Scientist: The target is PerR, a bacterial peroxide stress regulator of the FUR family: MDDILNKYREKGFRLTPQRVSILEFLKDNTDHPTAEDIFSGIKKTHPTISLATVYNTVQALSDIGELTELTINSERKHYDPDTSVHHHIVCTTCKKIADVFVDYSESLHLPEEILSGFQVTGNHVDFSGICTGCVE

The starting binder is a nanobody: QVQLQESGGGLVQPGGSLRLSCAASGTILGRYSNGWYRQAPGKERELVASINFLGATKYAESVEGRFTISRDNVKNTLYLQMNSLKPEDTAMYYCRDYYTGSWGQGTQVTVSS

Predicted starting complex, target first:
């Protein structure tokens, strides 16, 4: 954690106790939380935290490239601390998101008229479905 | 009131096995990820194993192949089966529910001859 905190200081990220708690919540988190999820998860241990602090913190982390903002759910932004290239699926009922670690580059084909105008550098695939907890 | 109650820790010889349990009340496990963390004296708390809402599991490299996380949604209980225990596994083990951000009180595992 101390080495991680030094990394953020070197990127100009101001560290407050409340911001450190948000970083700790996000560490190892694969649930793609919303700002409201982060707020609820931290409030028990930091009861003076505000939702505004959470919003400002996730925006600051996104601005320095340490957090990926997911828009796969049109109603609310979700956040992914794993900034590596990968894909996602969202449940259209409960809006939970799961990671998809598959390379789809050979499965995705662009029309020739588009390829002639672009040097393709990557892809990003968002899937939609209904999770097993919601299929009833 | 959310409570996570760990049990199953203890003193065990190297190569032995323990099964940790975390019984939850005031929350329902499996809405988000649930996880086992551990903290040895003088070290930071580290993730040992997690299980997401779909049942997919993830393990720390140091325990992969030896530990198995599972969740019983009917009993609302999280488990950690620990096999082939080593002295390096000695730590306080904590259960976490990511939906509520809650931690258990911990259960001590000591691996010593």
């Amino acid at each position: 954690m101390d080495d991680i905190l030094n990394k953020y200081r070197e990127k100009g990220f101001r560290l407050t106790p409340q911001r450190v708690s948000i970083l700790e919540f996000l560490k190892d988190n694969t649930d793609h939380p919303t700002a409201e999820d982060i707020f609820s998860g931290i409030k028990k241990t930091h009861p003076t935290i505000s939702l505004a602090t959470v919003y400002n913190t996730v925006q600051a982390l996104s601005d320095i490239g340490e957090l990926t903002e997911l828009t796969i759910n049109s109603e609310r932004k979700h956040y992914d601390p794993d900034t590596s290239v990968h894909h996602h699926i969202v449940c259209t009922t409960c809006k939970k998101i799961a990671d998809v670690f598959v390379d789809y580059s050979e499965s995705l084909h662009l029309p020739e008229e588009i390829l002639s105008g672009f040097q393709v550098t990557g892809n990003h695939v968002d899937f939609s479905g209904i999770c097993t907890g919601c299929v009833e | 009131q959310v409570q996570l109650q760990e049990s199953g820790g203890g003193l065990v010889q190297p190569g032995g096995s323990l099964r940790l349990s975390c019984a939850a009340s005031g929350t329902i496990l499996g809405r988000y990820s649930n996880g086992w963390y551990r903290q040895a004296p003088g070290k930071e708390r580290e993730l040992v194993a997690s299980i997401n809402f779909l049942g997919a599991t993830k393990y720390a490299e140091s325990v992969e192949g030896r530990f198995t996380i599972s969740r019983d949604n009917v009993k609302n209980t999280l488990y950690l089966q620990m096999n082939s225990l080593k002295p390096e596994d000695t730590a306080m083990y904590y259960c976490r529910d990511y939906y509520t951000g809650s931690w258990g009180q911990g259960t001590q595992v000591t691996v010593s001859s």

How does it sit, numbering each chain sequentially?

Colleague: All structures and outcomes here are computed predictions, unchecked by experiment. In the binder's CDR1 loop, Arg31 makes a backbone hydrogen bond to target Lys96, and Ser33 hydrogen-bonds to target Asp31. Binder Tyr32 lies against target Asp31, Asp37 and Lys96, hydrogen-bonding to Asp37. In CDR2, Phe53 rests on the target strand at Lys96, Ile97 and Ala98. In CDR3, Tyr98 meets target Asn29 and Ser102 hydrogen-bonds to target Lys44. From the framework, Leu47 contacts target Asp28, while Glu44 hydrogen-bonds to the target's Met1 backbone, near the like-charged Asp2.

Scientist: Does editing binder tyrosine 32 to isoleucine, phenylalanine 53 to serine and leucine 54 to isoleucine raise, lower or preserve binding?

Colleague: It lowers predicted binding sharply, leaving no reliable pose. Removing two aromatic rings that lay against the target may be responsible, though the edits aren't separated.

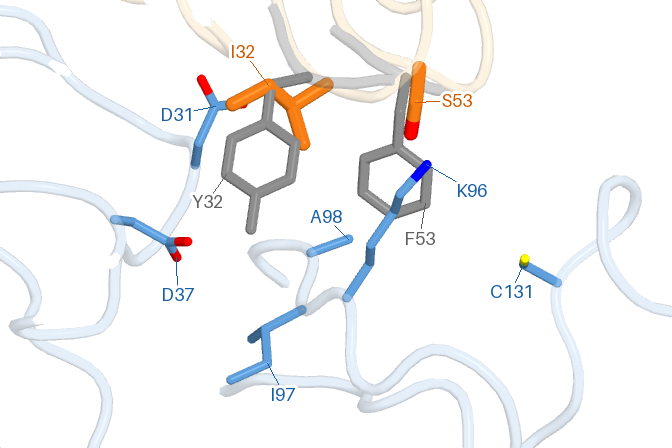
Tyrosine 32 to isoleucine and phenylalanine 53 to serine on the earlier pose, with old side chains gray, new ones orange, and target residues, including Asp31, Asp37 and Lys96, blue. In every panel, a dashed line is a polar contact in that particular model; the text goes by what most predictions agree on, which may be fewer bonds.

Scientist: Is serine 33 to arginine with phenylalanine 53 to isoleucine stronger, weaker or unchanged?

Colleague: Much weaker, as modelled, with no dependable placement. Arginine may crowd target Asp31, where serine bonded, and isoleucine lacks the flat face that covered the strand.

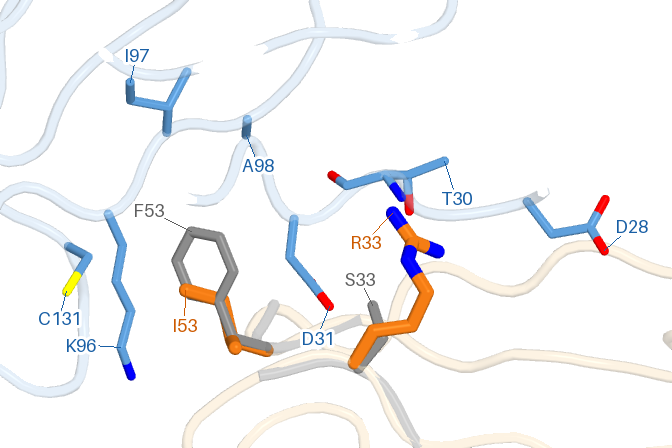
Serine 33 to arginine and phenylalanine 53 to isoleucine on the earlier pose, near target Asp31 and Ile97.

Scientist: Is glycine 30 to isoleucine with lysine 58 to aspartate an improvement?

Colleague: No, it's a large predicted step backward, and the pose is uncertain. Glycine only grazed target Lys96 and binder Lys58 had no lasting contact, so the contacts don't explain it.

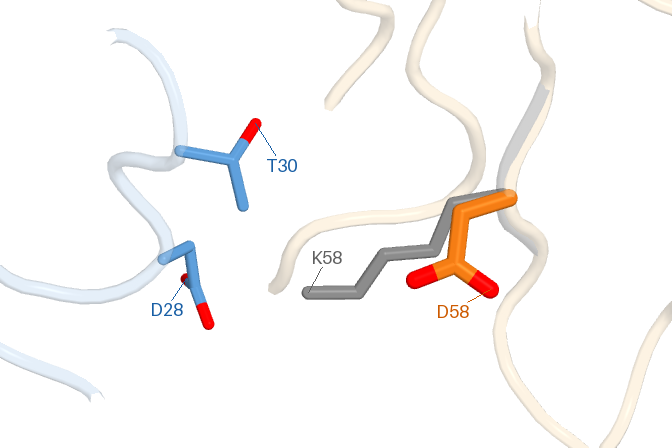
Lysine 58 to aspartate on the earlier pose, with target Asp28 and Thr30.

Scientist: What would you expect from leucine 54 to isoleucine alone?

Colleague: Expect stronger binding, probably, making this candidate the current lead. Either side chain only brushes target Ala98 and Cys131, but binder Phe53 now reaches Cys131 too, and binder Glu44 is no longer close to target Asp2. Isoleucine's branching may help seat the neighbouring ring.

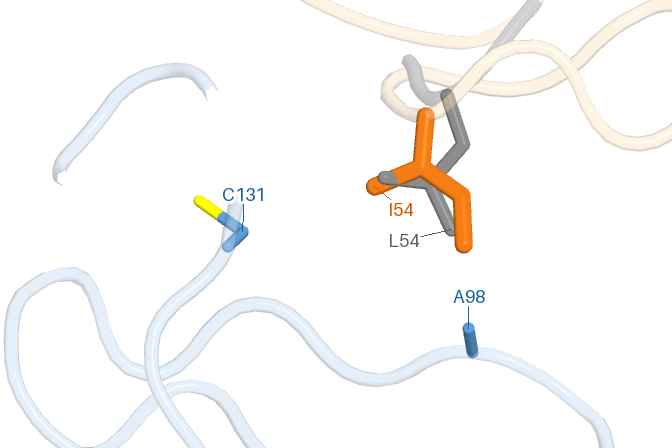
Leucine 54 to isoleucine beside target Ala98 and Cys131.

Scientist: Does serine 33 to arginine alone gain or lose affinity against that lead?

Colleague: It loses much of its predicted affinity, and no convincing pose remains. In the lead, serine hydrogen-bonds to target Thr30 and Asp31. Arginine's charge should suit an aspartate, so its length is the likelier problem.

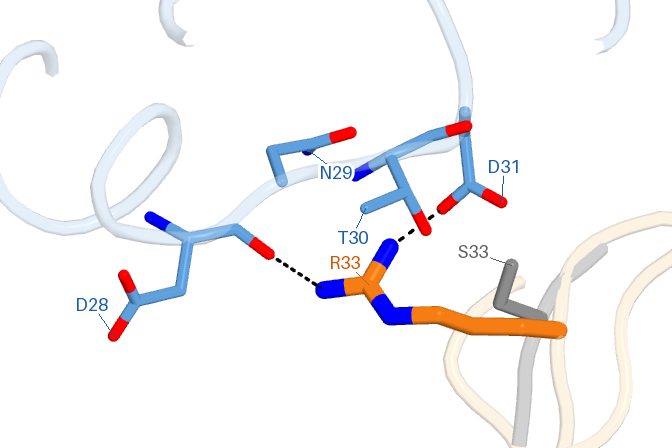
Serine 33 to arginine beside target Thr30 and Asp31.

Scientist: What do serine 33 to asparagine, tyrosine 98 to lysine and tyrosine 99 to histidine do to binding?

Colleague: They lower it greatly in the prediction, with no settled pose. Serine's hydrogen bonds and binder Tyr98's contact with target Asn29 may both suffer; binder Tyr99 only skimmed target Lys44.

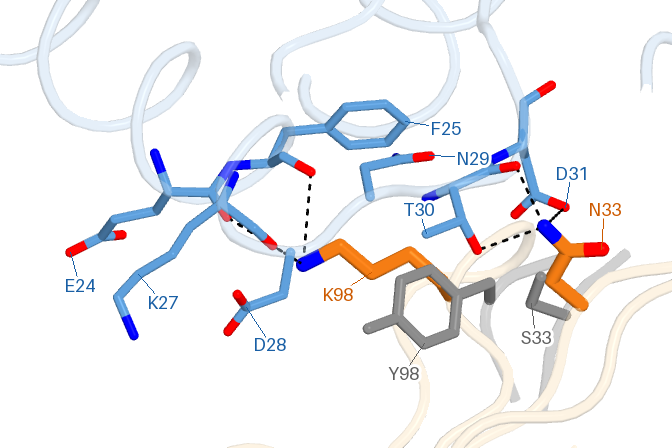
Serine 33 to asparagine and tyrosine 98 to lysine near target Asn29, Thr30 and Asp31.

Scientist: How would you class arginine 31 to tryptophan, phenylalanine 53 to aspartate and isoleucine 54 to alanine?

Colleague: As a far weaker predicted binder that can't be placed reliably. Arginine bonded through its backbone, which tryptophan shares, so I suspect the loss of nonpolar surface facing target Ile97, Ala98 and Cys131.

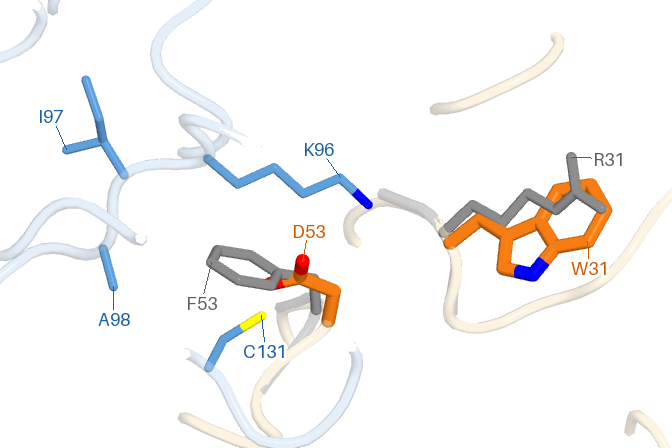
Arginine 31 to tryptophan and phenylalanine 53 to aspartate on the earlier pose, near target Lys96 to Ala98.

Scientist: Do serine 33 to histidine, tyrosine 98 to leucine and tyrosine 99 to arginine improve on the current lead?

Colleague: No, they're a big step backward in modelled binding, without a trustworthy pose. Two of the replaced residues held the target loop from Asn29 to Asp31, and that grip is plausibly disrupted.

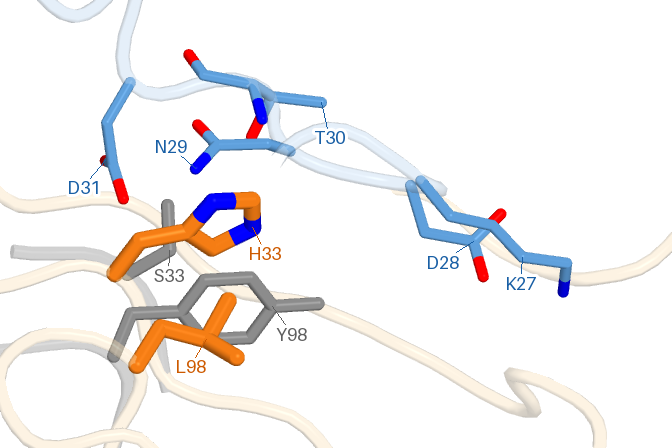
Serine 33 to histidine and tyrosine 98 to leucine on the earlier pose, near target Asn29 to Asp31.

Scientist: What should I expect from just serine 33 to asparagine?

Colleague: Expect far weaker binding, likely, with no clear pose. Asparagine can hydrogen-bond too, so polarity seems insufficient. The fit against target Thr30 and Asp31 may require serine's small size.

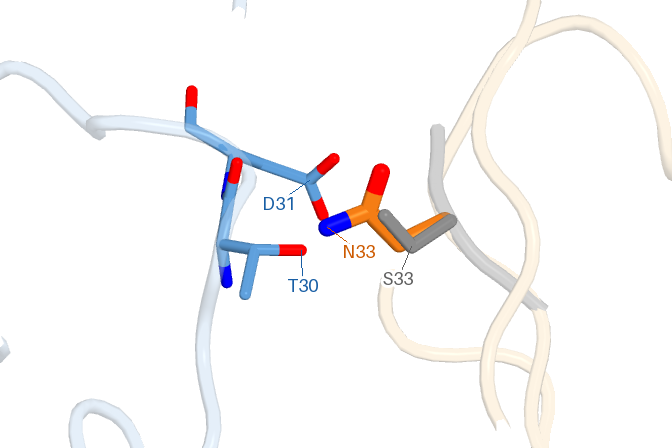
Serine 33 to asparagine on the earlier pose, beside target Thr30 and Asp31.

Scientist: Does phenylalanine 53 to tyrosine gain or lose affinity?

Colleague: It loses predicted affinity. The ring still lies on target Lys96 and Ile97 but gives up Ala98 and Cys131, suggesting that this nonpolar spot accommodates a hydroxyl poorly.

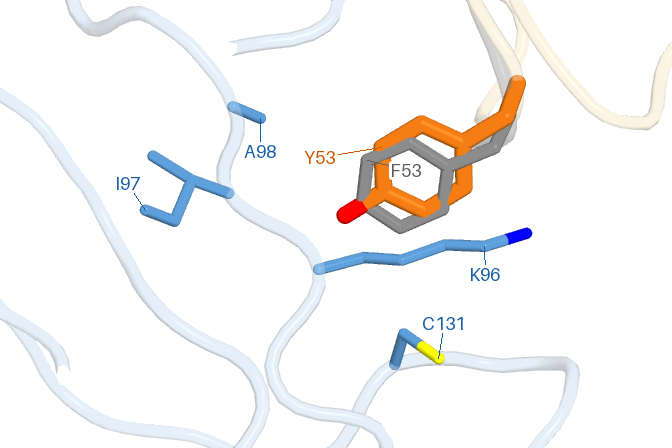
Phenylalanine 53 to tyrosine with target Lys96, Ile97, Ala98 and Cys131.

Scientist: Does tyrosine 99 to phenylalanine raise, lower or preserve binding?

Colleague: It roughly preserves predicted binding, and the current lead stays. Tyrosine scarcely reached target Lys44 and phenylalanine has no consistent partner, so the hydroxyl seems to add little here.

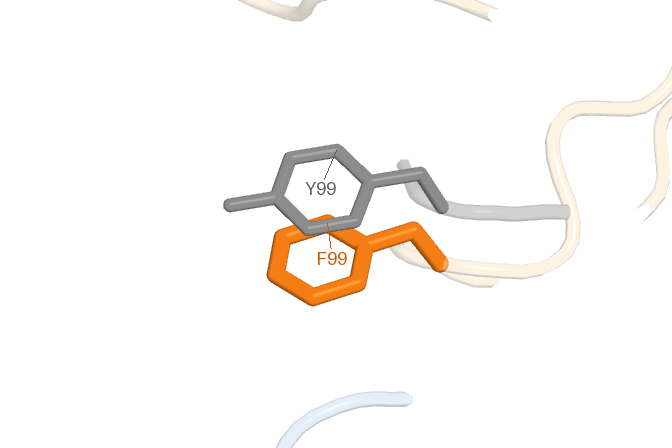
Tyrosine 99 to phenylalanine, with no target residue near enough to draw.

Scientist: Is the candidate with tyrosine 32 to asparagine, tyrosine 99 to aspartate and threonine 100 to serine stronger, weaker or unchanged?

Colleague: Stronger, as computed, and it becomes the current lead. Serine makes a backbone hydrogen bond to target Lys44, which threonine only grazed. Asparagine keeps the contact with target Asp31, while the new aspartate has no steady partner. The added bond may outweigh binder Glu44 returning near target Asp2, but no single edit can take the credit.

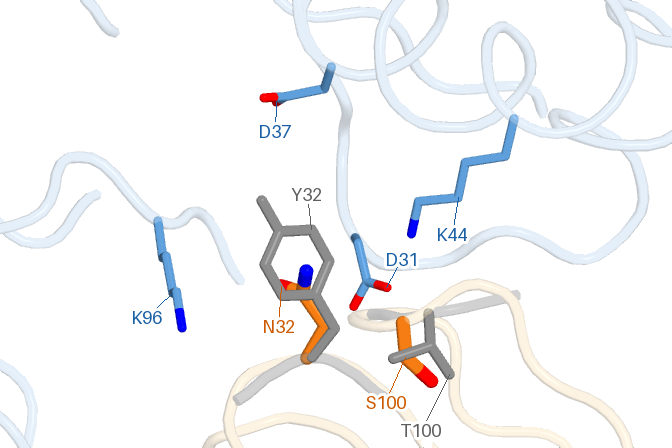
Tyrosine 32 to asparagine and threonine 100 to serine near target Asp31 and Lys44.

Scientist: Is tyrosine 98 to glutamate with serine 100 to methionine an improvement?

Colleague: No, it's a major predicted setback, with the placement in doubt. The old residues engaged target Asn29 and Lys44, and glutamate may be repelled by the target's Asp28 and Asp31.

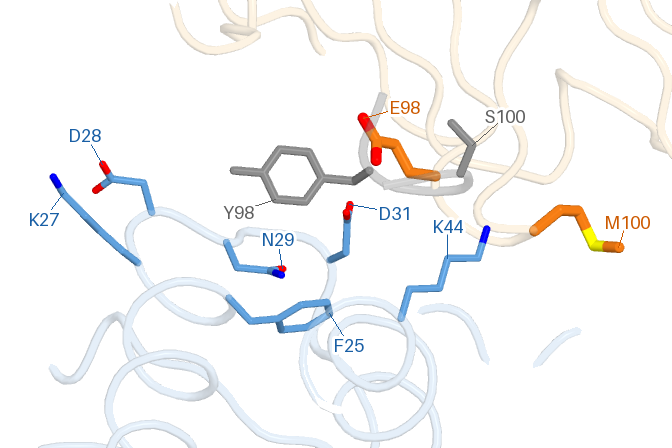
Tyrosine 98 to glutamate and serine 100 to methionine near target Asp28, Asn29 and Lys44.

Scientist: What would you expect from phenylalanine 53 to aspartate alone?

Colleague: Expect much weaker binding and no reliable pose. The ring covered target Lys96 to Ala98 and Cys131. A small charged group apparently can't replace that packing, even with a lysine nearby.

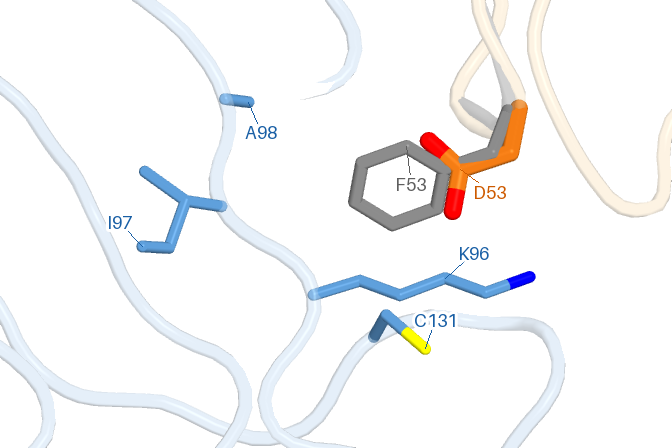
Phenylalanine 53 to aspartate on the earlier pose, near target Lys96, Ile97 and Cys131.

Scientist: Do serine 33 to aspartate, phenylalanine 53 to isoleucine and tyrosine 98 to leucine gain or lose affinity?

Colleague: They lose predicted affinity heavily, leaving no credible pose. The contacts with both the target's loop and its strand are at stake, and aspartate would face the like-charged target Asp31.

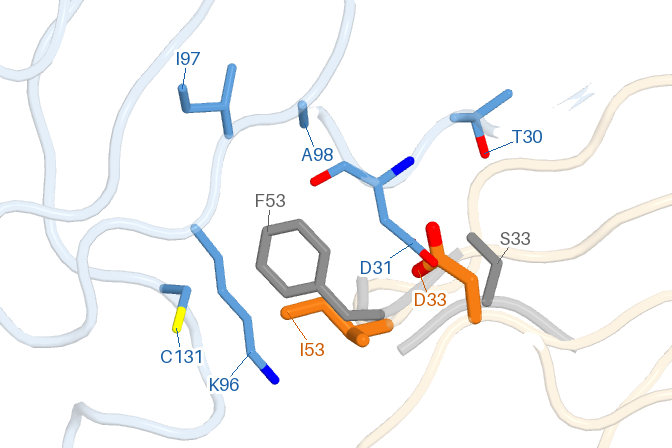
Serine 33 to aspartate and phenylalanine 53 to isoleucine on the earlier pose, near target Asp31 and Ile97.

Scientist: How do tyrosine 98 to leucine and glycine 101 to phenylalanine affect binding?

Colleague: They lower predicted binding. Glycine only skimmed target Lys44, and phenylalanine now rests on target Glu24 and Phe25. But leucine merely brushes the loop where tyrosine pressed against target Asn29, a loss that may outweigh the gain.

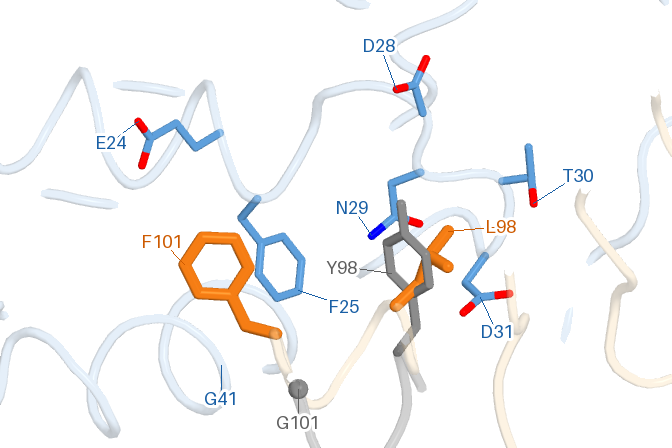
Tyrosine 98 to leucine and glycine 101 to phenylalanine near target Glu24, Phe25 and Asn29.

Scientist: Where does asparagine 52 to phenylalanine fall: stronger, weaker or unchanged?

Colleague: Far weaker, by prediction. Asparagine lightly touched target Ala98, whereas phenylalanine lies against target Asp82 in a different pose. The original arrangement may have no room for the ring.

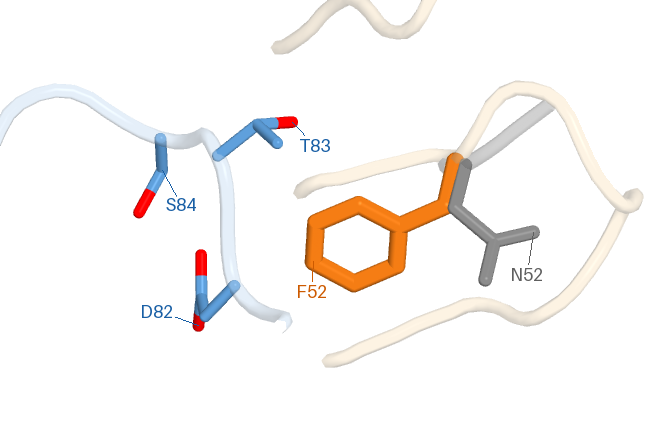
Asparagine 52 to phenylalanine near target Asp82, Thr83 and Ser84, with the old binder laid onto the new pose.

Scientist: Is arginine 31 to phenylalanine with aspartate 99 to tyrosine an improvement?

Colleague: Yes, a predicted improvement, and both edits are kept. Phenylalanine retains the backbone bond to target Lys96. Where aspartate had no partner, tyrosine brushes target Phe25, Asp31, Asp37 and Gly41. Binder Tyr37 gains packing and a hydrogen bond with target Asp28, and binder Arg96 bonds to the backbone of target Glu24. Meanwhile, binder Asn32 loses its packing against target Asp31, and binder Ser100 its bond to target Lys44. Removing a negative charge near an acidic surface may help, though neither edit is isolated.

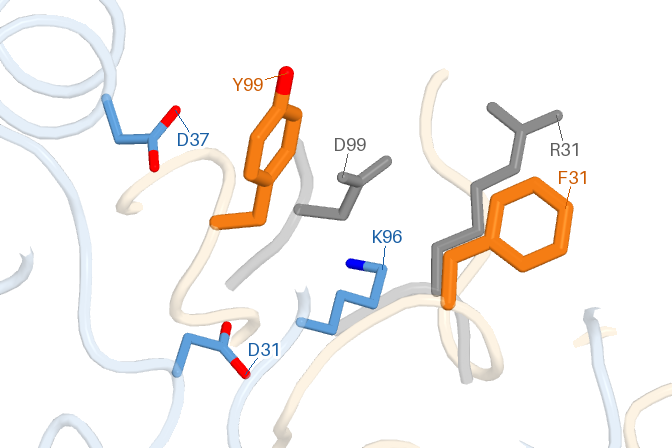
Arginine 31 to phenylalanine and aspartate 99 to tyrosine near target Asp31, Asp37 and Lys96.

Scientist: Which candidate is best overall?

Colleague: That one, predicted to bind far better than the start, with moderate confidence in its interface. It carries Phe31, Asn32, Ile54 and Ser100, with Tyr99 restored: QVQLQESGGGLVQPGGSLRLSCAASGTILGFNSNGWYRQAPGKERELVASINFIGATKYAESVEGRFTISRDNVKNTLYLQMNSLKPEDTAMYYCRDYYSGSWGQGTQVTVSS

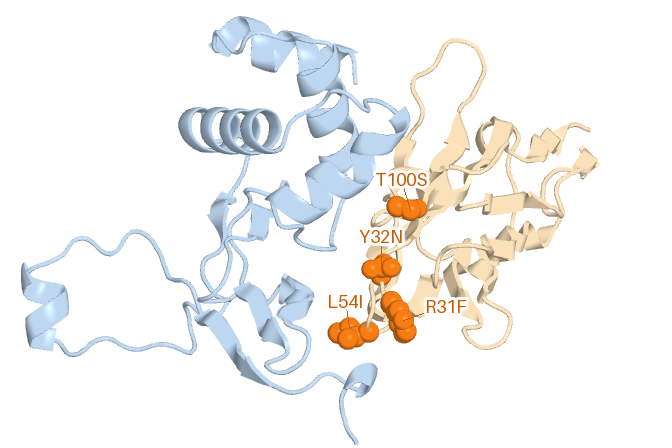
The final complex, with the target pale blue, the binder pale orange and side chains that differ from the start as orange spheres.

Scientist: So what does this target want from a binder?

Colleague: The predictions favor two anchors: a small serine at binder position 33, hydrogen-bonding to target Thr30 and Asp31, and phenylalanine at 53, covering target Lys96 to Ala98 and Cys131, with isoleucine beside it at 54. They also favor binder Tyr98 against target Asp28 and Asn29, though it is never edited alone. Binder Tyr37 and Leu47 add contacts with target Asp28, and binder Arg96 bonds to the target backbone at Glu24, Phe25 and Lys27. Binder positions 31, 32, 99 and 100 allow some variation.

They disfavor larger side chains at binder position 33, a hydroxyl or negative charge at 53, a bulky ring at 52 and, more tentatively, acidic residues facing the target's Asp28 and Asp31.